Interviewer: The target is a PBP family phospholipid-binding protein from Actinomycetes.

Target sequence: MTERADAPKNRRRGDAALAWNSPNLAGPETLSLSSSDFDHEGIIPLVHASTRVGGEDVSPALTWSSVPTGTAQLLLVVEDPDAPTPLPFIHCVALLDASATSLAQGALDAGNPAAGVRVLRAGIGSGYFGPAPPKSHGAHRYVFQLFALADPLTEGPRGPALENAKPRDVLASAGGVLARARYDGFYERSA

Starting binder: MMSEAELRLLRLFLSAKRKVEEAKRKGEKLSKDEIDDAWYIIMAFAQSNDIKFTEEDFDEYVRN

Predicted structure:
Amino acid sequence: MTERADAPKNRRRGDAALAWNSPNLAGPETLSLSSSDFDHEGIIPLVHASTRVGGEDVSPALTWSSVPTGTAQLLLVVEDPDAPTPLPFIHCVALLDASATSLAQGALDAGNPAAGVRVLRAGIGSGYFGPAPPKSHGAHRYVFQLFALADPLTEGPRGPALENAKPRDVLASAGGVLARARYDGFYERSA
Amino acid sequence: MMSEAELRLLRLFLSAKRKVEEAKRKGEKLSKDEIDDAWYIIMAFAQSNDIKFTEEDFDEYVRN
Repeated sequence: MTERADAPKNRRRGDAALAWNSPNLAGPETLSLSSSDFDHEGIIPLVHASTRVGGEDVSPALTWSSVPTGTAQLLLVVEDPDAPTPLPFIHCVALLDASATSLAQGALDAGNPAAGVRVLRAGIGSGYFGPAPPKSHGAHRYVFQLFALADPLTEGPRGPALENAKPRDVLASAGGVLARARYDGFYERSA
Repeated sequence: MMSEAELRLLRLFLSAKRKVEEAKRKGEKLSKDEIDDAWYIIMAFAQSNDIKFTEEDFDEYVRN
């Protein structure tokens, strides 16, 4: 007898382990973050899903405002808290220039990132990796999180370059959050 | 000692791996949905254990 694959018992618990809920990334929720490609808590279009599931792996467009004076760098994190993993599945980690106010579609591509974008390792590869939930799992949430950092992230004196660092180590090393925002989307494989 | 969440992912991983290995042994092809489900679980397992494992590695694994 096998357990039903479409309802993993730990889906709701993944929220607690989001970067958003890490003490080192706490801060005022004073950024304004949105996407022209999907509504908050809306459905992420297929083009932004993984090629594995028929999408194109194109990162969505994002727009934000109210970046505080004194911001040195922006940190973008995309996580799926509904994955059947002990911690959310990391779909993107990127560092952005503090002066940026938007990302066009495809800006987070590992092979050709937009100017001023540094893509780092994700759970699979580097840069943006689109939604690819198993058909049997129903809808998964994809949490786009933006953090305005007072100091730029750097590799430690003995550590690897950031582009080679484990994603969880990068997230754990961040701090000095002057402002933050999140924007949630959903994706579900069709039958 | 592994957590409940870690054990659950391990069981999913072993099930996905068994399905791929059985298909290879029998000379049978998995459906696209079966391949995509196996891919997701195996990649999730790799992420959770800090194992570098690419989509190319997976595609090669399934073919060979």

All structures and binding effects here are computed predictions, not measurements.

Would the binder edit M43Y help or hurt the interaction?

Designer: Hurt, the prediction says. M43, on binder helix 2, rests against target I124. The tyrosine variant has no reliably modelled pose, so crowding is only a guess. The starting design remains the incumbent.

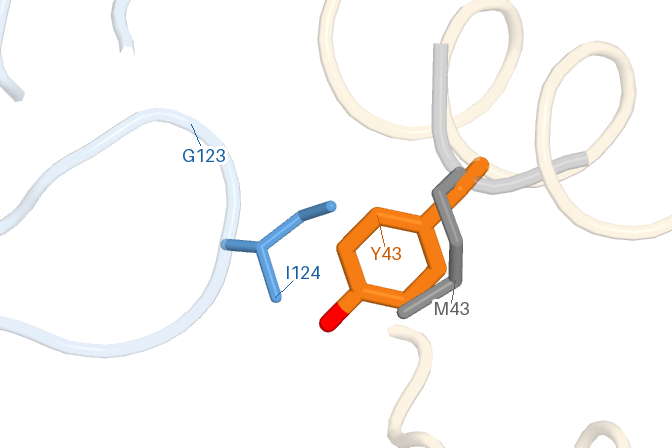
M43Y beside target G123 and I124, with the old side chain gray, the new one orange and target residues blue. Each close-up shows one of several predicted models, with close polar atoms joined by dashes; the text follows the consensus of the predictions, so the two can differ.

Interviewer: Is R8Q an improvement over the incumbent?

Designer: No, it's predicted to be on par. Glutamine removes a positive charge near target R13 but gives up contact with target N10. The effects may cancel, or both be minor. R8 stays.

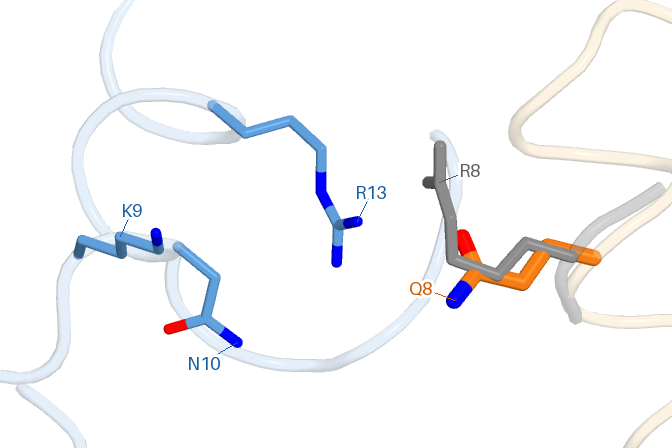
R8Q near target K9, N10 and R13.

Interviewer: Should I expect Y40R to boost binding?

Designer: No, expect no change. The tyrosine hydrogen-bonds to target D80 amid P84, P133 and P134. Arginine instead forms a salt bridge with D80 and reaches target F89 and the A132 backbone, while contacts elsewhere lapse. It looks like an even trade, and Y40 stays.

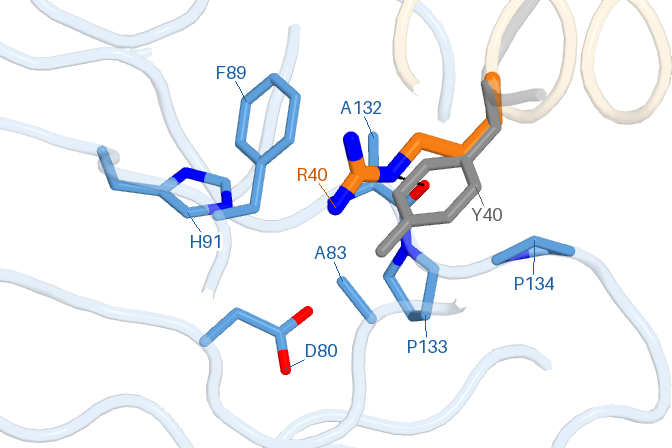
Y40R among target D80, F89, A132 and P134.

Interviewer: Would E55D make a stronger or weaker candidate?

Designer: Neither; it's modelled as equivalent and isn't kept. The shorter acid on helix 3 loses the salt bridge to target R52, suggesting that this bridge is dispensable.

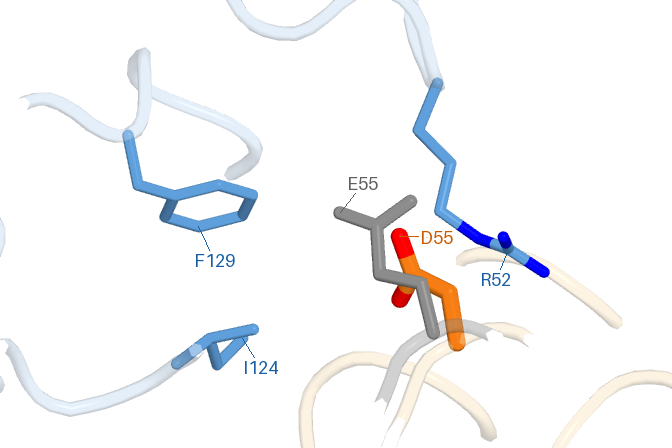
E55D near target R52, I124 and F129.

Interviewer: Would Q47A help or hurt?

Designer: Help, by a large predicted margin. Alanine gives up hydrogen bonds to the target backbone at P88 and I90 but still touches F89. Perhaps a small side chain lets helix 2 settle without the cost of burying a polar amide. This variant becomes the incumbent.

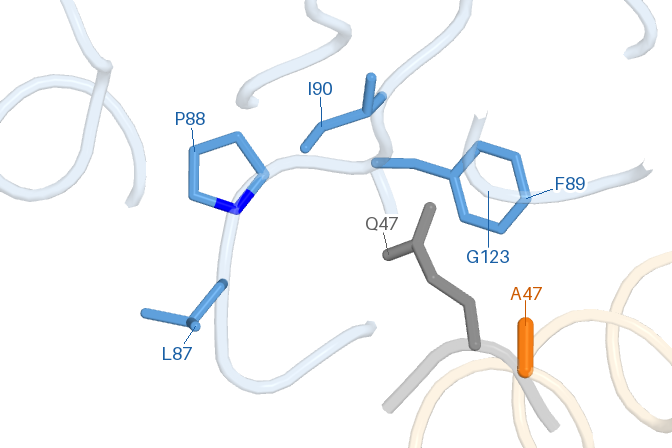
Q47A beside target P88, F89, I90 and G123.

Interviewer: Is D37Q/Y40W an improvement on that?

Designer: No, it's a large predicted step backward. Binder D37 hydrogen-bonds to target K135 and S136 and pairs with R189, whereas glutamine only grazes the K135 loop. Tryptophan bonds to target A132's backbone but loses D80. Either edit could be responsible.

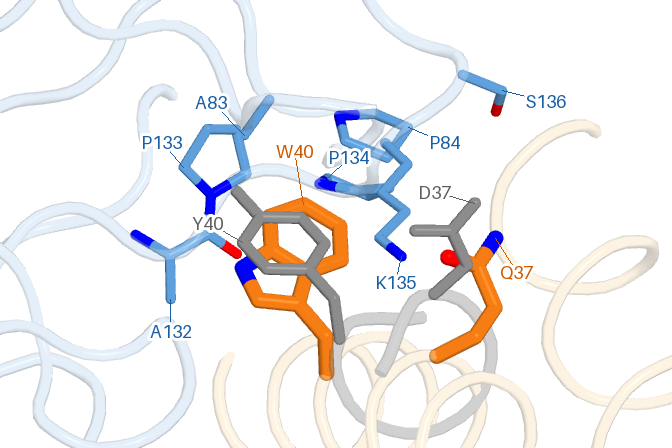
D37Q/Y40W among target P84, A132, K135 and S136.

Interviewer: Should I expect a boost from A47I/E55L?

Designer: No, expect a decline. Isoleucine extends to target G123 and I124, while leucine swaps the bridge to target R52 for contact with I124. Since E55D loses that bridge harmlessly, bulk at position 47 is a suspect, though this step doesn't isolate it.

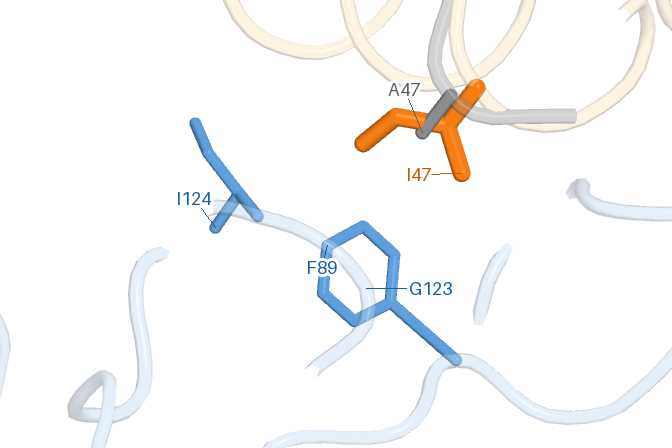
A47I beside target F89, G123 and I124.

Interviewer: Would R8S/I41L be stronger or weaker?

Designer: Neither, by prediction, so the incumbent stands. Serine removes the like charge near target R13 and finds no lasting partner. Leucine, like isoleucine, only skims target P84 and H137. Both positions seem peripheral here.

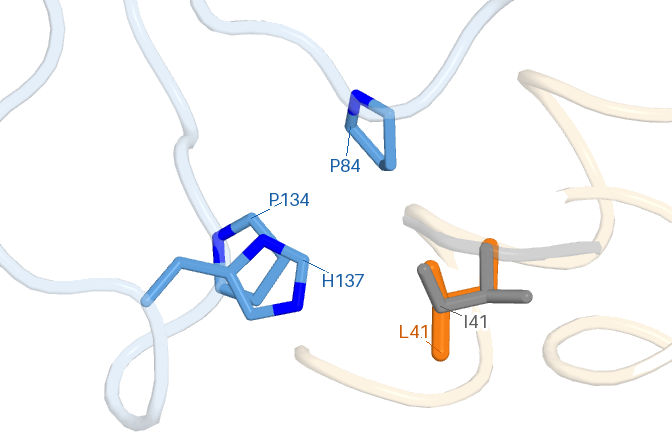
I41L near target P84, P134 and H137.

Interviewer: Would R8G/Y40V help or hurt?

Designer: Hurt badly, in the model. Valine retains target A132 and P134 but loses D80, P84 and P133, probably leaving that pocket underfilled. Other edits at binder position 8 are tolerated, but glycine, which has no steady contact, could also loosen helix 1.

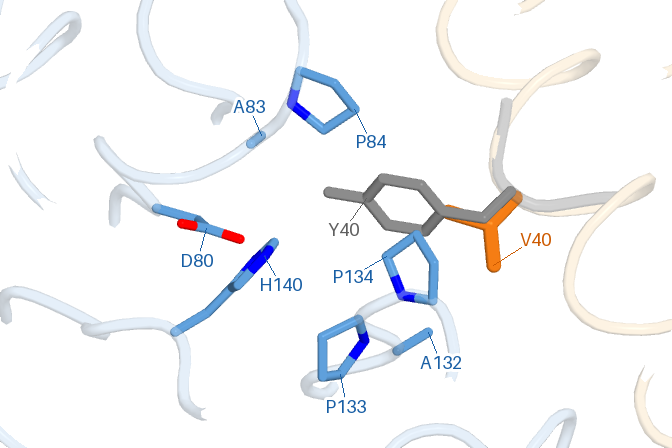
Y40V among target D80, P84, A132, P133 and P134.

Interviewer: Does A5T/D37N improve on the incumbent?

Designer: No, it's a predicted setback. Threonine keeps target P86 and adds R13. Asparagine, though close to aspartate in size, loses the hydrogen bonds to target K135 and S136 and the R189 salt bridge. That suggests the charge at binder position 37 matters, without clearing A5T.

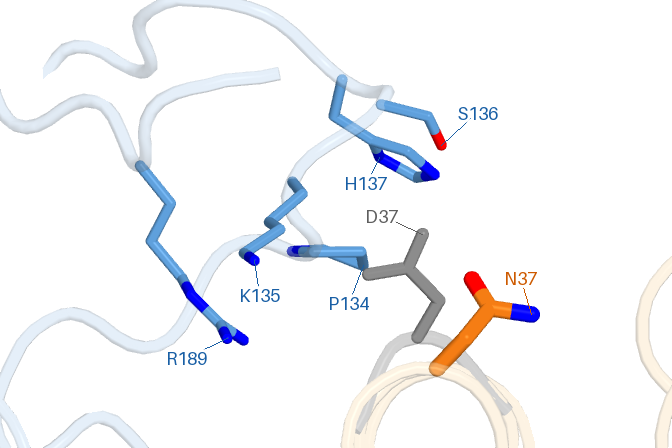
D37N near target P134, K135, S136 and R189.

Interviewer: Should I expect D36W/W39Q to boost binding?

Designer: No, expect it to fall. Tryptophan at 36 trades salt bridges with target R52 and R189 for contact with A132. Glutamine at 39 hydrogen-bonds to R52 but no longer covers target F129 and A132. A ring at 36 apparently can't stand in for one at 39.

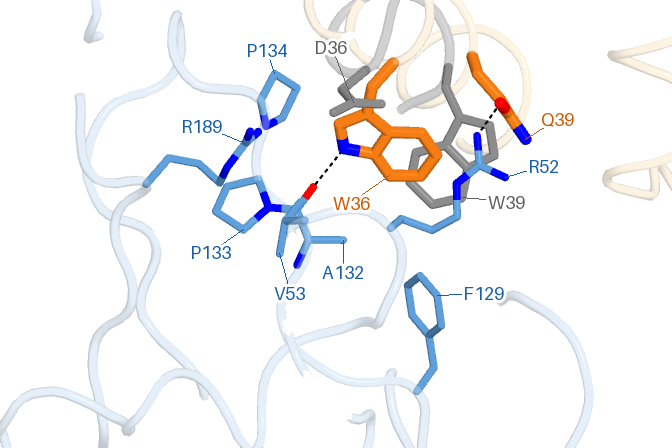
D36W/W39Q among target R52, F129, A132 and R189.

Interviewer: Would I35L/W39M be a stronger or weaker candidate?

Designer: Far weaker, as computed. Binder residue 35 hardly reaches target R52 either way. Methionine keeps R52 but loses target F129 and A132, and binder E55's salt bridge also goes. The missing aromatic face is the likelier cause.

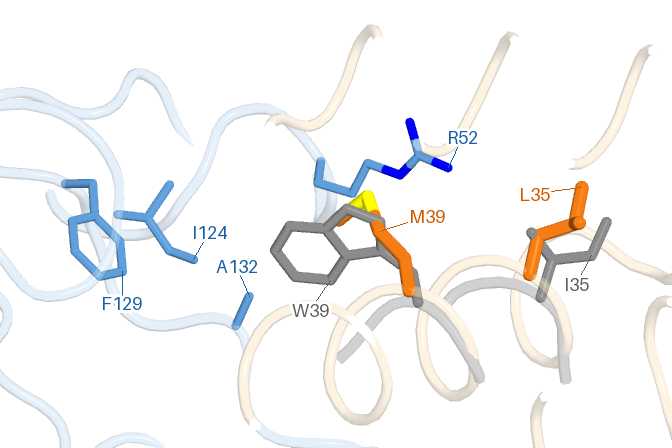
I35L/W39M near target R52, I124, F129 and A132.

Interviewer: Would W39F help or hurt?

Designer: Neither, really, in the prediction. Phenylalanine still lies against target R52 and F129, and exchanges A132 for I124. A smaller ring seems sufficient, perhaps because flat aromatic faces suit arginine. W39 stays.

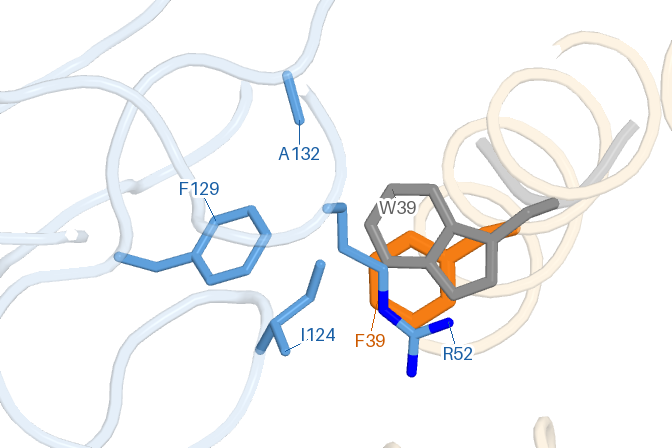
W39F among target R52, I124, F129 and A132.

Interviewer: Is D33W/D36Y an improvement?

Designer: No, predicted binding is far worse. Between them, these aspartates form salt bridges with target K135, R189 and R52. The rings touch this positive patch without balancing its charge, and binder K32 and D37 each lose a hydrogen bond to the target backbone. Lost charge and added bulk may both contribute.

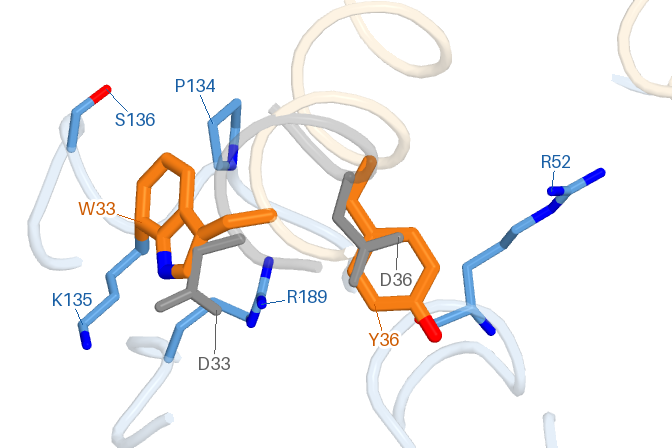
D33W/D36Y near target R52, K135, S136 and R189.

Interviewer: Should I expect a boost from D36Y/S48T?

Designer: No, expect a steep decline. Tyrosine contacts target R52, V53 and R189 without the aspartate's salt bridges, while threonine meets target P86. Every variant so far with a ring at 36 fares poorly, which hints at limited room, although each carries a second edit.

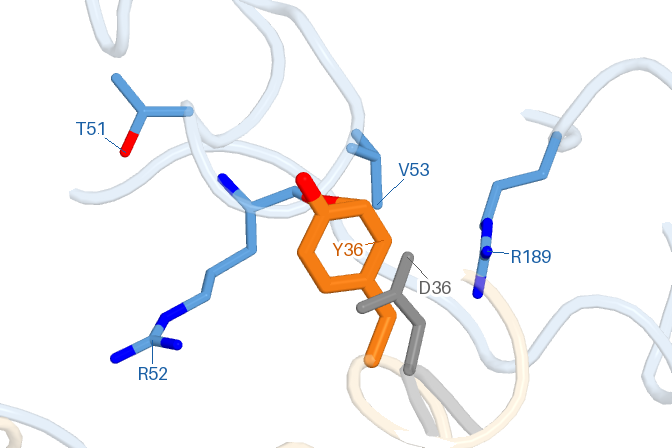
D36Y beside target R52, V53 and R189.

Interviewer: Would D36A/Y40F be stronger or weaker?

Designer: Far stronger, the model says. Alanine still touches target R52, though its salt bridges are gone. Phenylalanine gives up the bond to target D80 and nestles against A83, F89 and P134, while binder I41 and A44 gain contacts with P134 and F89, respectively. Closer nonpolar packing may outweigh the lost polar bonds, but neither edit can take sole credit. Both join Q47A in the incumbent.

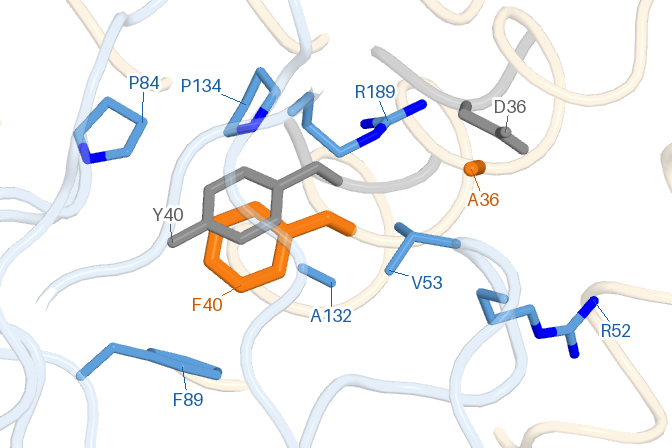
D36A/Y40F among target R52, F89, P134 and R189.

Interviewer: Would M43L help or hurt?

Designer: Neither, as modelled. Leucine leans on target I124 just as methionine does, so either nonpolar chain seems to serve. M43 stays.

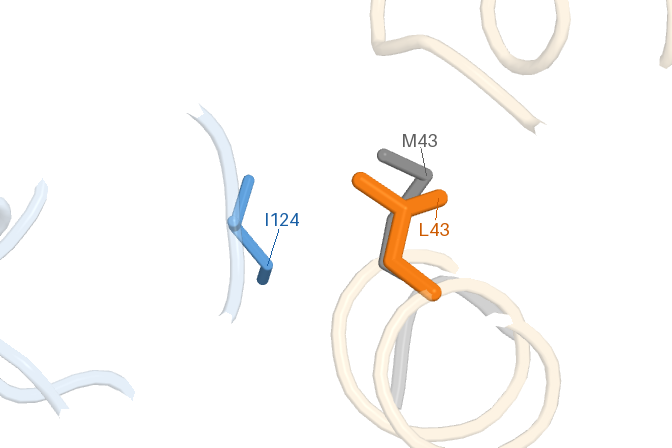
M43L beside target I124.

Interviewer: Is W39F an improvement on this incumbent?

Designer: No, it's again predicted to be on par, and isn't kept. Phenylalanine holds target R52, I124 and F129 while losing A132, so tryptophan's extra reach appears optional.

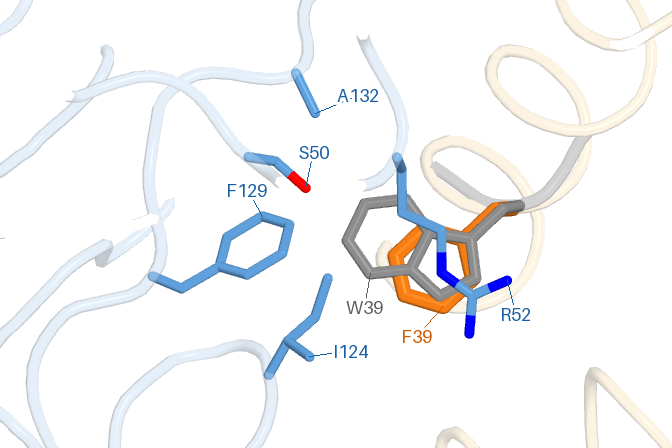
W39F near target R52, I124, F129 and A132.

Interviewer: Which design ranks best overall?

Designer: D36A/Y40F/Q47A, which has a confidently modelled interface and is predicted to bind far better than the start.

Its sequence: MMSEAELRLLRLFLSAKRKVEEAKRKGEKLSKDEIADAWFIIMAFAASNDIKFTEEDFDEYVRN

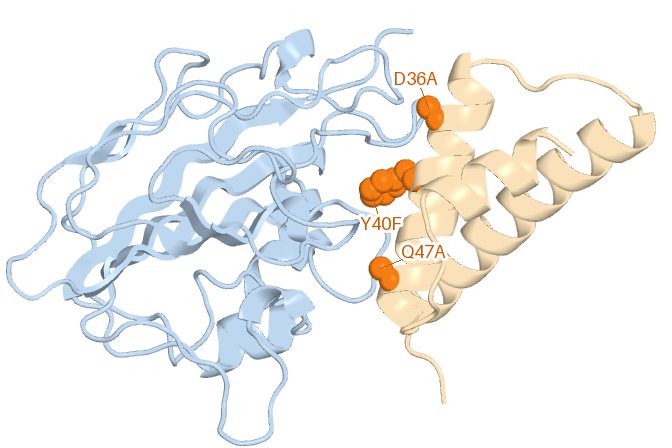
The whole complex, with the target pale blue, the binder pale orange and the D36A/Y40F/Q47A side chains as orange spheres.

Interviewer: What does this target want from a binder?

Designer: The predictions favor an interface carried by binder helix 2. Position 39 suits tryptophan or phenylalanine against target R52 and F129. Position 40 does best as phenylalanine between target F89 and P134, paired with alanine at binder position 36. Methionine or leucine at 43 covers target I124, and alanine at 47 suits target F89. Aspartates at binder positions 33 and 37 appear worth keeping opposite target K135 and R189. On the flanks, helix 1 lies along target P84 to P86 and helix 3 meets R52, with some latitude at binder positions 8 and 55.

The predictions disfavor tyrosine at 43. On the less certain evidence of paired edits, they also disfavor large rings at 33 or 36, amides at 37, nonaromatic residues at 39, valine or tryptophan at 40, and isoleucine at 47. Along the middle of this interface, a well-sized nonpolar side chain seems to matter more than keeping every hydrogen bond.